An antibody Fv against a Flavobacterium response regulator

The target is a LytR/AlgR-family response regulator from Flavobacterium, possibly just one domain of it. Its site combines a helix with nearby loops and a strand, and is rich in basic side chains.

Target sequence: MEGETGTDILYIESLSNYMKLYSAKLNLPLIIYGSLSSIASEIDSNNFVQVHRSFIVNVAKIKTVTFKTLTMSNGEMIPVGRKYKILLDSFFK

Starting Fv: VH: EVQLVESGGGLVQPGGSLRLSCAASGFDLRDYFIHWVRQAPGKGLEWVASIISLVDYTSYADSVKGRFTISADTSKNTAYLQMNSLRAEDTAVYYCARDSESADDFVMGYWGQGTLVTVSS VL: DIQMTQSPSSLSASVGDRVTITCRASQSIGDDLAWYQQKPGKAPKLLIYSADTLDSGVPSRFSGSRSGTDFTLTISSLQPEDFATYYCQQDYNEYGVFLTFGQGTKVEIK

Backbone model:
């Protein structure tokens, strides 16, 4: 997870029993079996923040944030849960 | 097991003060929104205040703004509601509640049993 | 501020009846509505969140729906343990936490 691709990671999408790791270097997401808790020890927690029950994003790769969405540097739009919005906003102060 | 236990309610004269406590167990209070919700006798539910200590965030209902202060001591896993300049209309059972982890919105999945505050001369 | 208007304020029903409770928002709130059940002397209990999602352990006779700004809680076949007061709650606020409850609907035995 971490290493040479760690700084290029855009976001992680959590699904039932697996996750999709989206990277600027890859055309397709990396499929990782497991849970968000199992991956948390493997990623740089200083740069990653949960924004939705199913999404963790790289804060350094966020372009814009609105009321219910954010846009990543590659143009992808990610939903933002309202309780997570408060946490995300504090990260930028 | 997630548990919330309120305490500190009682009888107080108008203009007086009380501090309510919400002792949390089964989770780290620092990481979750804690809400105070009150219910006057025979009446409906009214949101009062919210806190999340992780990011030093608080919010208040207009009816209590300037009179009530929500706070937390994460080393004791306890939230507080300091109530000043109390009025008769503040008479209620006060509940503390925690957000459900299953929702992205503010829905209260865990509640304490409440503590009664009576403001009477 | 968003106002939530519940109807009816009370109703009488028999075991086995279909019961419908409506909550109307004064403006669009999307699906940002929850339903709670409260029995006398007890704390409220979450039933439904996000308008139509049942909380864990809630019986399937409960359902929620939305049509525009009208939200409906339905109990398909009322049981003895369902006699209680029901509250809707919205949490739609662009700039932080601001929660509003409906005034409640008391469901009584006929």

All structures were computed, and every verdict on binding came from a prediction about the interface, not a measurement. Numbering runs sequentially along each chain, and residues without a heavy-chain or light-chain label are the target's.

At the start, the heavy-chain CDR3 lay against His52, Arg53 and Gly81 through Lys83. Hydrophobic heavy-chain residues covered Ile86 and Leu87, while the light chain met Phe67, Lys68 and Arg82. This design was the first reference, the running best on which each mutant was built and against which it was judged.

With light-chain N93D, predicted binding came out about equal to the reference. The asparagine had only grazed Phe67 and Arg82. The aspartate hydrogen-bonded to Arg82 through its backbone, but its charge formed no salt bridge, and it was not kept.

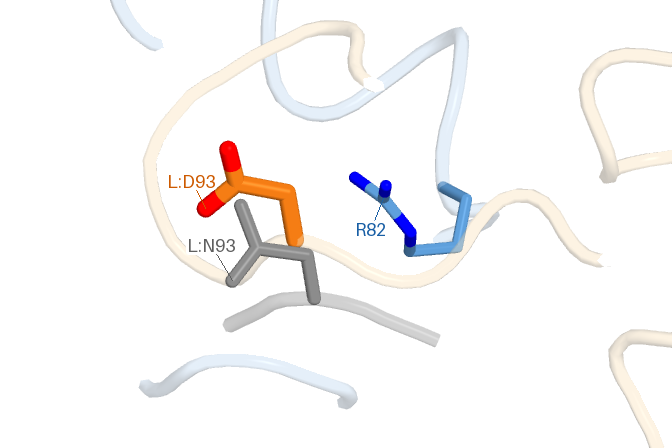
Light-chain N93D beside Arg82, with the old side chain in gray, the new one in orange and target residues in blue. Throughout, dashed lines are the polar contacts of just the one model drawn; some don't hold up in repeat predictions, and the text doesn't count them.

The heavy-chain S102W + A103W + light-chain E94I mutant was predicted to bind far more weakly. The original residues had, respectively, brushed Arg53, made a backbone hydrogen bond to Lys83 and rested on Phe67. The mutant could not be placed reliably; two adjacent tryptophans may have crowded the loop.

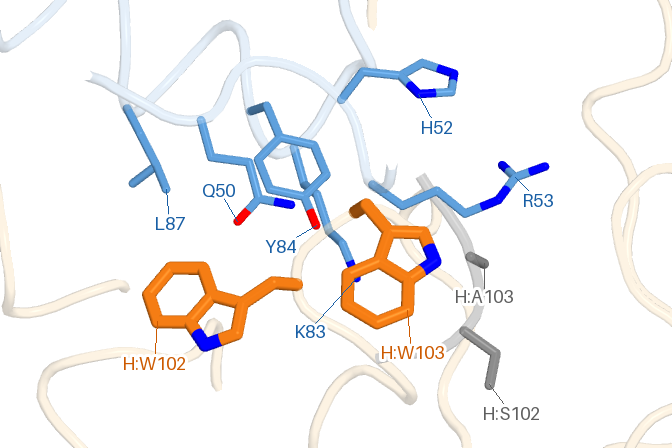
Heavy-chain S102W + A103W, overlaid on the earlier pose near His52, Arg53 and Lys83.

According to the model, heavy-chain D104L likely diminished binding. The aspartate had hydrogen-bonded to His52 and the Arg53 backbone, formed a salt bridge with Arg53, packed against Gly81 and made backbone bonds to Arg82 and Lys83. The new pose was uncertain, but a leucine side chain can supply none of those polar interactions.

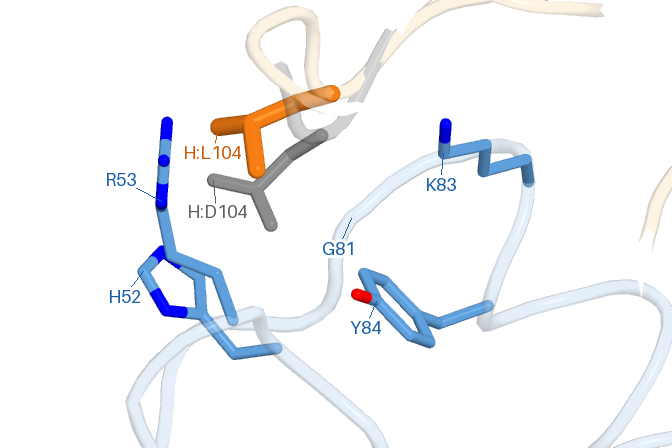
Heavy-chain D104L with His52, Arg53 and Gly81.

For heavy-chain V55I + light-chain D32H + D52S, computed binding fell. The valine had packed against Leu87 and Ser90, and light-chain Asp32 had paired with Lys68 and Arg82, whereas light-chain Asp52 had no stable contact. No dependable pose emerged, leaving the loss of acidic charge as one plausible cause.

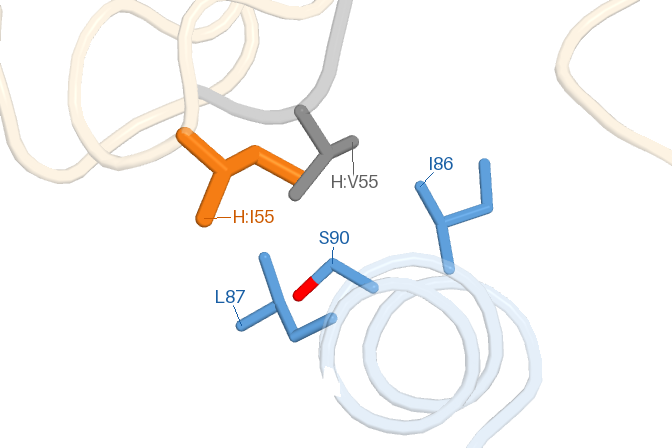
Heavy-chain V55I with Ile86, Leu87 and Ser90.

The heavy-chain F106H mutant was expected to bind much less tightly than the reference. Phenylalanine had lain across Arg82, Lys83 and Ile86. In this background the smaller, more polar ring perhaps gave up needed packing, although the complex was too uncertain to show it.

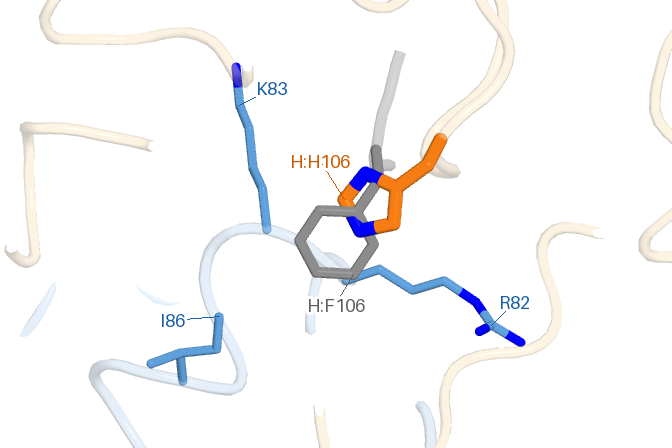
Heavy-chain F106H with Arg82, Lys83 and Ile86.

With heavy-chain F33L + F106L + light-chain D32S, modelled binding came out weaker. This removed both phenyl rings from Lys83 and Ile86, along with the aspartate's two salt bridges. The binding mode was unresolved, and the losses could not be separated.

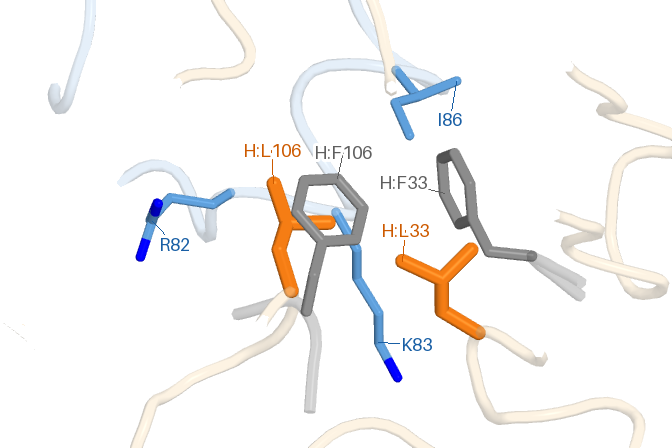
Heavy-chain F33L + F106L with Arg82, Lys83 and Ile86.

The heavy-chain F33G + D105P + F106L mutant was predicted to bind far more weakly, and no convincing complex was found. The same two rings were gone, as was the salt bridge from heavy-chain Asp105 to Arg82. Glycine leaves nothing to pack, and proline may have distorted the loop.

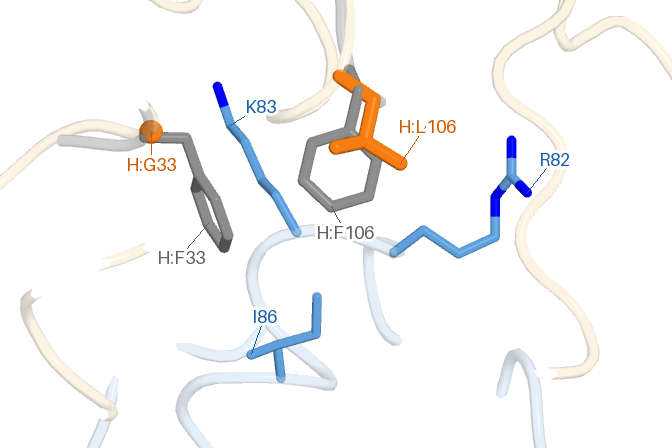
Heavy-chain F33G + F106L, overlaid on the earlier pose near Arg82, Lys83 and Ile86.

By the model's account, heavy-chain S100R + E101R + D104Y likely diminished binding greatly. The serine backbone had bonded to Lys83, the glutamate had skimmed it, and the aspartate had held His52 and Arg53. Its placement was unreliable, but trading two acids and a serine for bulky residues, two of them positive, probably suited this basic surface poorly.

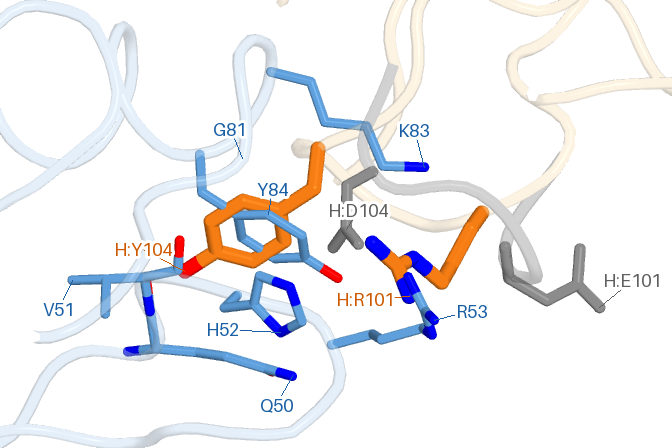
Heavy-chain E101R + D104Y, overlaid on the earlier pose near His52, Arg53 and Lys83.

For heavy-chain D104Q, predicted binding dropped, and the pose was again doubtful. Glutamine can hydrogen-bond, but its extra methylene may have overshot the aspartate's partners, His52 and the Arg53 backbone.

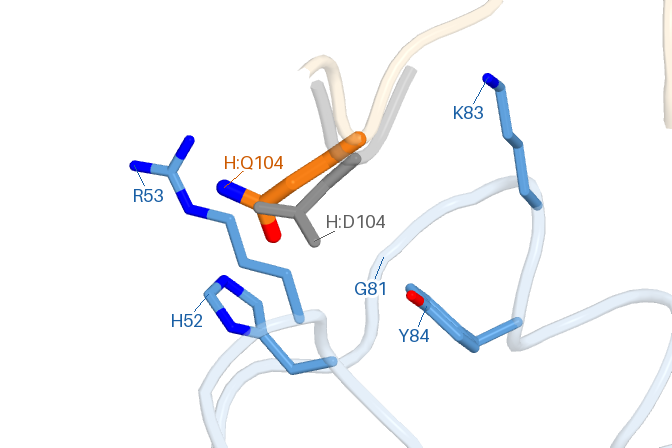
Heavy-chain D104Q with His52, Arg53 and Gly81.

The light-chain G30E mutant was expected to bind more tightly. Glycine had made no lasting contact, whereas glutamate packed against Lys68 and formed a salt bridge with it. The gain presumably came from adding a complementary charge at an unused position. This became the reference.

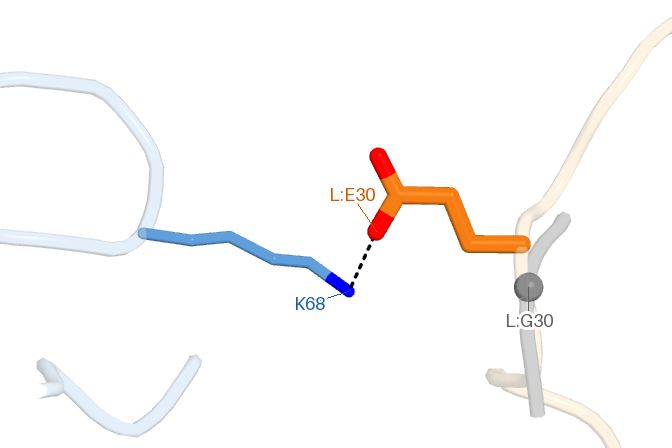
Light-chain G30E beside Lys68.

With heavy-chain D104L + D105Y + light-chain D32E, computed binding came out weaker than for the new reference. Leucine still packed against His52 and Arg53 but lost the aspartate's polar bonds. Tyrosine, like heavy-chain Asp105 in this reference, hardly met Arg82 or Lys83. The glutamate added a salt bridge to Arg82 while keeping the one to Lys68, and heavy-chain Asp99 paired with Lys83, but these gains apparently did not compensate.

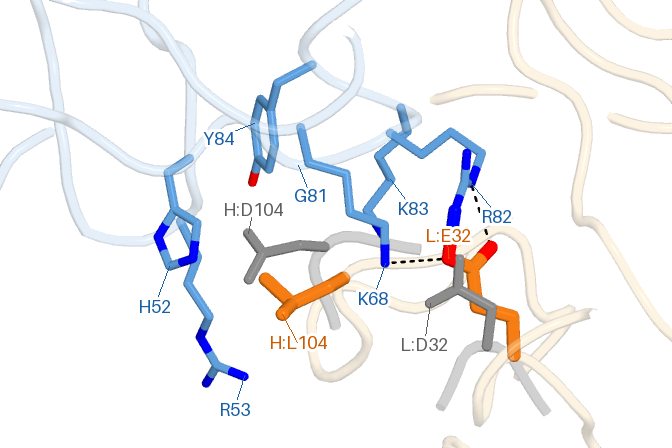
Heavy-chain D104L + light-chain D32E with His52, Arg53, Lys68 and Arg82.

The heavy-chain I52F + light-chain D32E + N93Y mutant was predicted to bind far more weakly. In the reference, these positions had respectively packed against Leu87, paired with Lys68 and made a backbone bond to Arg82. All three side chains grew, so crowding was possible, but there was no trustworthy structure to check.

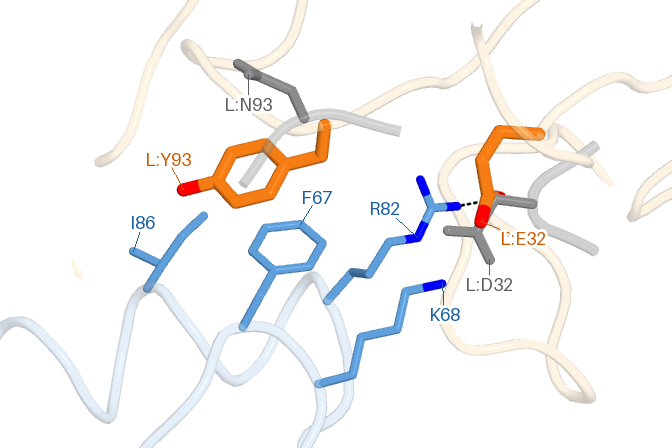
Light-chain D32E + N93Y with Phe67, Lys68 and Arg82.

The model suggested that light-chain D91Q likely reduced binding. The aspartate's backbone bond to Arg82 gave way to a glancing contact, and the backbone bonds from light-chain Asn93 and Gly96 to that arginine also vanished. The aspartate seemed to help organize the loop around Arg82.

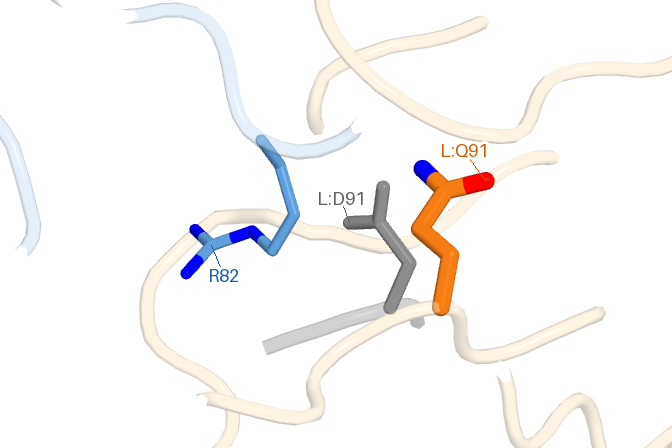
Light-chain D91Q beside Arg82.

For heavy-chain F106G + light-chain D32N + G96P, computed binding fell sharply, with no well-defined pose. The substitutions removed the ring on Arg82, Lys83 and Ile86, neutralized a partner of Lys68, and put a rigid proline where the backbone had bonded to Arg82. Any could have contributed.

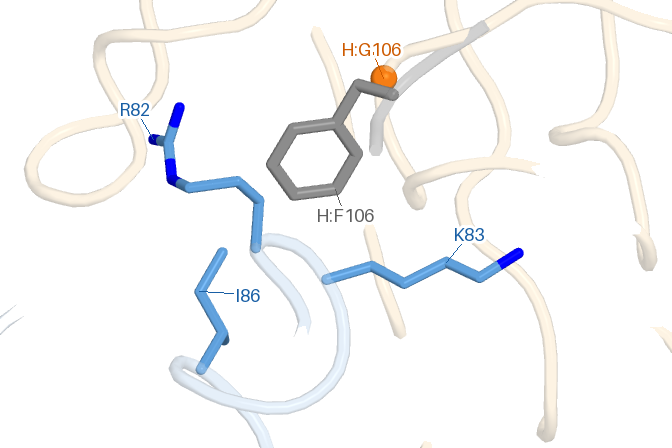
Heavy-chain F106G, overlaid on the earlier pose near Arg82, Lys83 and Ile86.

The heavy-chain S102K + D104N + light-chain E94W mutant was expected to bind more tightly. Lysine retained the serine's backbone bond to Arg53. Asparagine lost the Arg53 salt bridge and the backbone bond to Arg82, but kept the bonds to His52 and the Arg53 and Lys83 backbones, suggesting that shape and hydrogen bonding mattered more here than charge. Where the glutamate had packed only against Phe67, tryptophan also covered Lys68, Arg82 and Lys85. Elsewhere, heavy-chain Asp99 gained a salt bridge to Lys83 and light-chain Asp32 lost its bridge to Lys68. No substitution could be credited alone, and all three entered the reference.

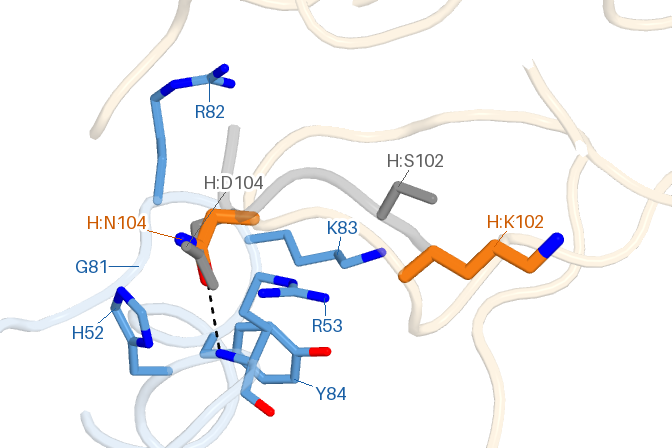
Heavy-chain S102K + D104N with His52, Arg53 and Lys83.

With heavy-chain D31Y + A103S + F106H, predicted binding came out stronger. Tyrosine just reached Ala40, where the aspartate had no stable contact, and serine preserved the alanine's backbone bond to Lys83. Histidine packed against Lys83 but gave up Ile86, and light-chain Asp91 lost its bonds to Arg82. These contacts did not explain the gain. F106H alone had fared badly earlier, so its effect may have depended on its surroundings. All three were carried forward.

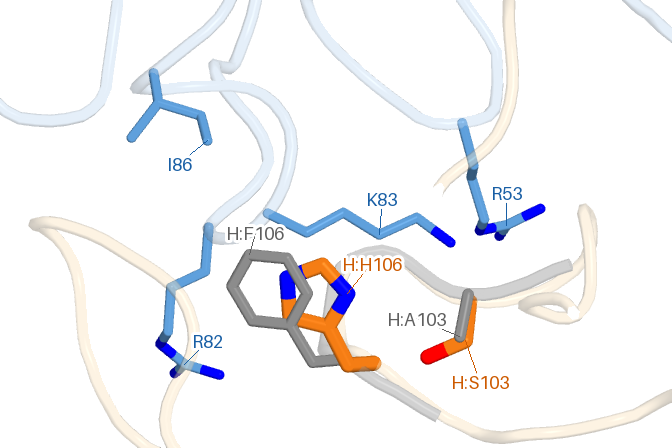
Heavy-chain A103S + F106H with Arg53, Arg82, Lys83 and Ile86.

The heavy-chain Y32L + K102Q + S103F mutant was predicted to bind far more weakly. Leucine lost the tyrosine's faint contact with Ser37, and glutamine grazed Arg53 as lysine had. Phenylalanine kept the backbone bond to Lys83 and added one to Tyr84, while light-chain Asp91 regained Arg82. The contacts did not account for the drop, though both mutants with an aromatic at heavy-chain position 103 fared very poorly.

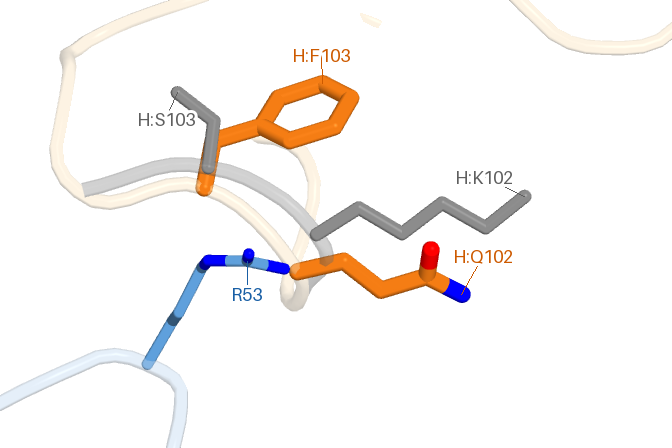
Heavy-chain K102Q + S103F near Arg53.

The best design therefore carried heavy-chain D31Y + S102K + A103S + D104N + F106H and light-chain G30E + E94W. Its predicted binding was far better than that of the starting Fv, with moderate confidence in the modelled interface.

Final Fv: VH: EVQLVESGGGLVQPGGSLRLSCAASGFDLRYYFIHWVRQAPGKGLEWVASIISLVDYTSYADSVKGRFTISADTSKNTAYLQMNSLRAEDTAVYYCARDSEKSNDHVMGYWGQGTLVTVSS VL: DIQMTQSPSSLSASVGDRVTITCRASQSIEDDLAWYQQKPGKAPKLLIYSADTLDSGVPSRFSGSRSGTDFTLTISSLQPEDFATYYCQQDYNWYGVFLTFGQGTKVEIK

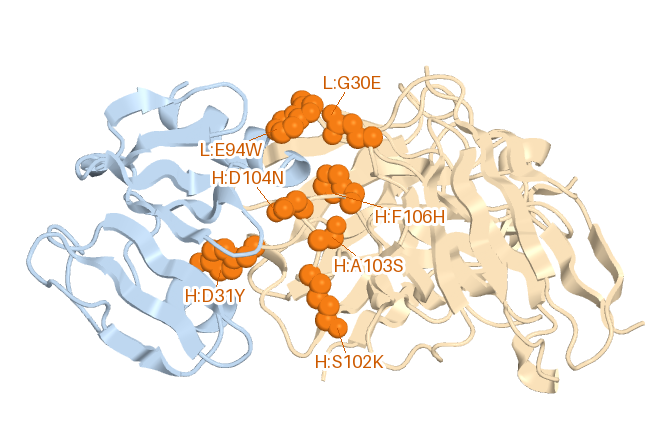
The final complex, with the target in pale blue, the binder in pale orange and side chains that differ from the start as orange spheres.

Overall, the predictions favored acidic partners for the target's basic residues: light-chain Glu30 for Lys68 and Arg82, light-chain Asp32 and heavy-chain Asp105 for Arg82, and heavy-chain Asp99 for Lys83. They also favored keeping light-chain Asp91. Against His52 and Arg53, heavy-chain position 104 did best with a short hydrogen-bonding side chain, aspartate or asparagine. Hydrophobic cover for Ile86 and Leu87 came from heavy-chain Phe33, Ile52, Val55 and Tyr57, and the best design had a broad aromatic at light-chain 94, over Phe67 and its basic neighbors, and a ring at heavy-chain 106, against Lys83. The predictions argued against leucine or glutamine at heavy-chain 104 and, less firmly because they came in combinations, against bulk at heavy-chain 103, arginines at heavy-chain 100 and 101, prolines in the CDR3 loops, and stripping the rings from heavy-chain 33 and 106.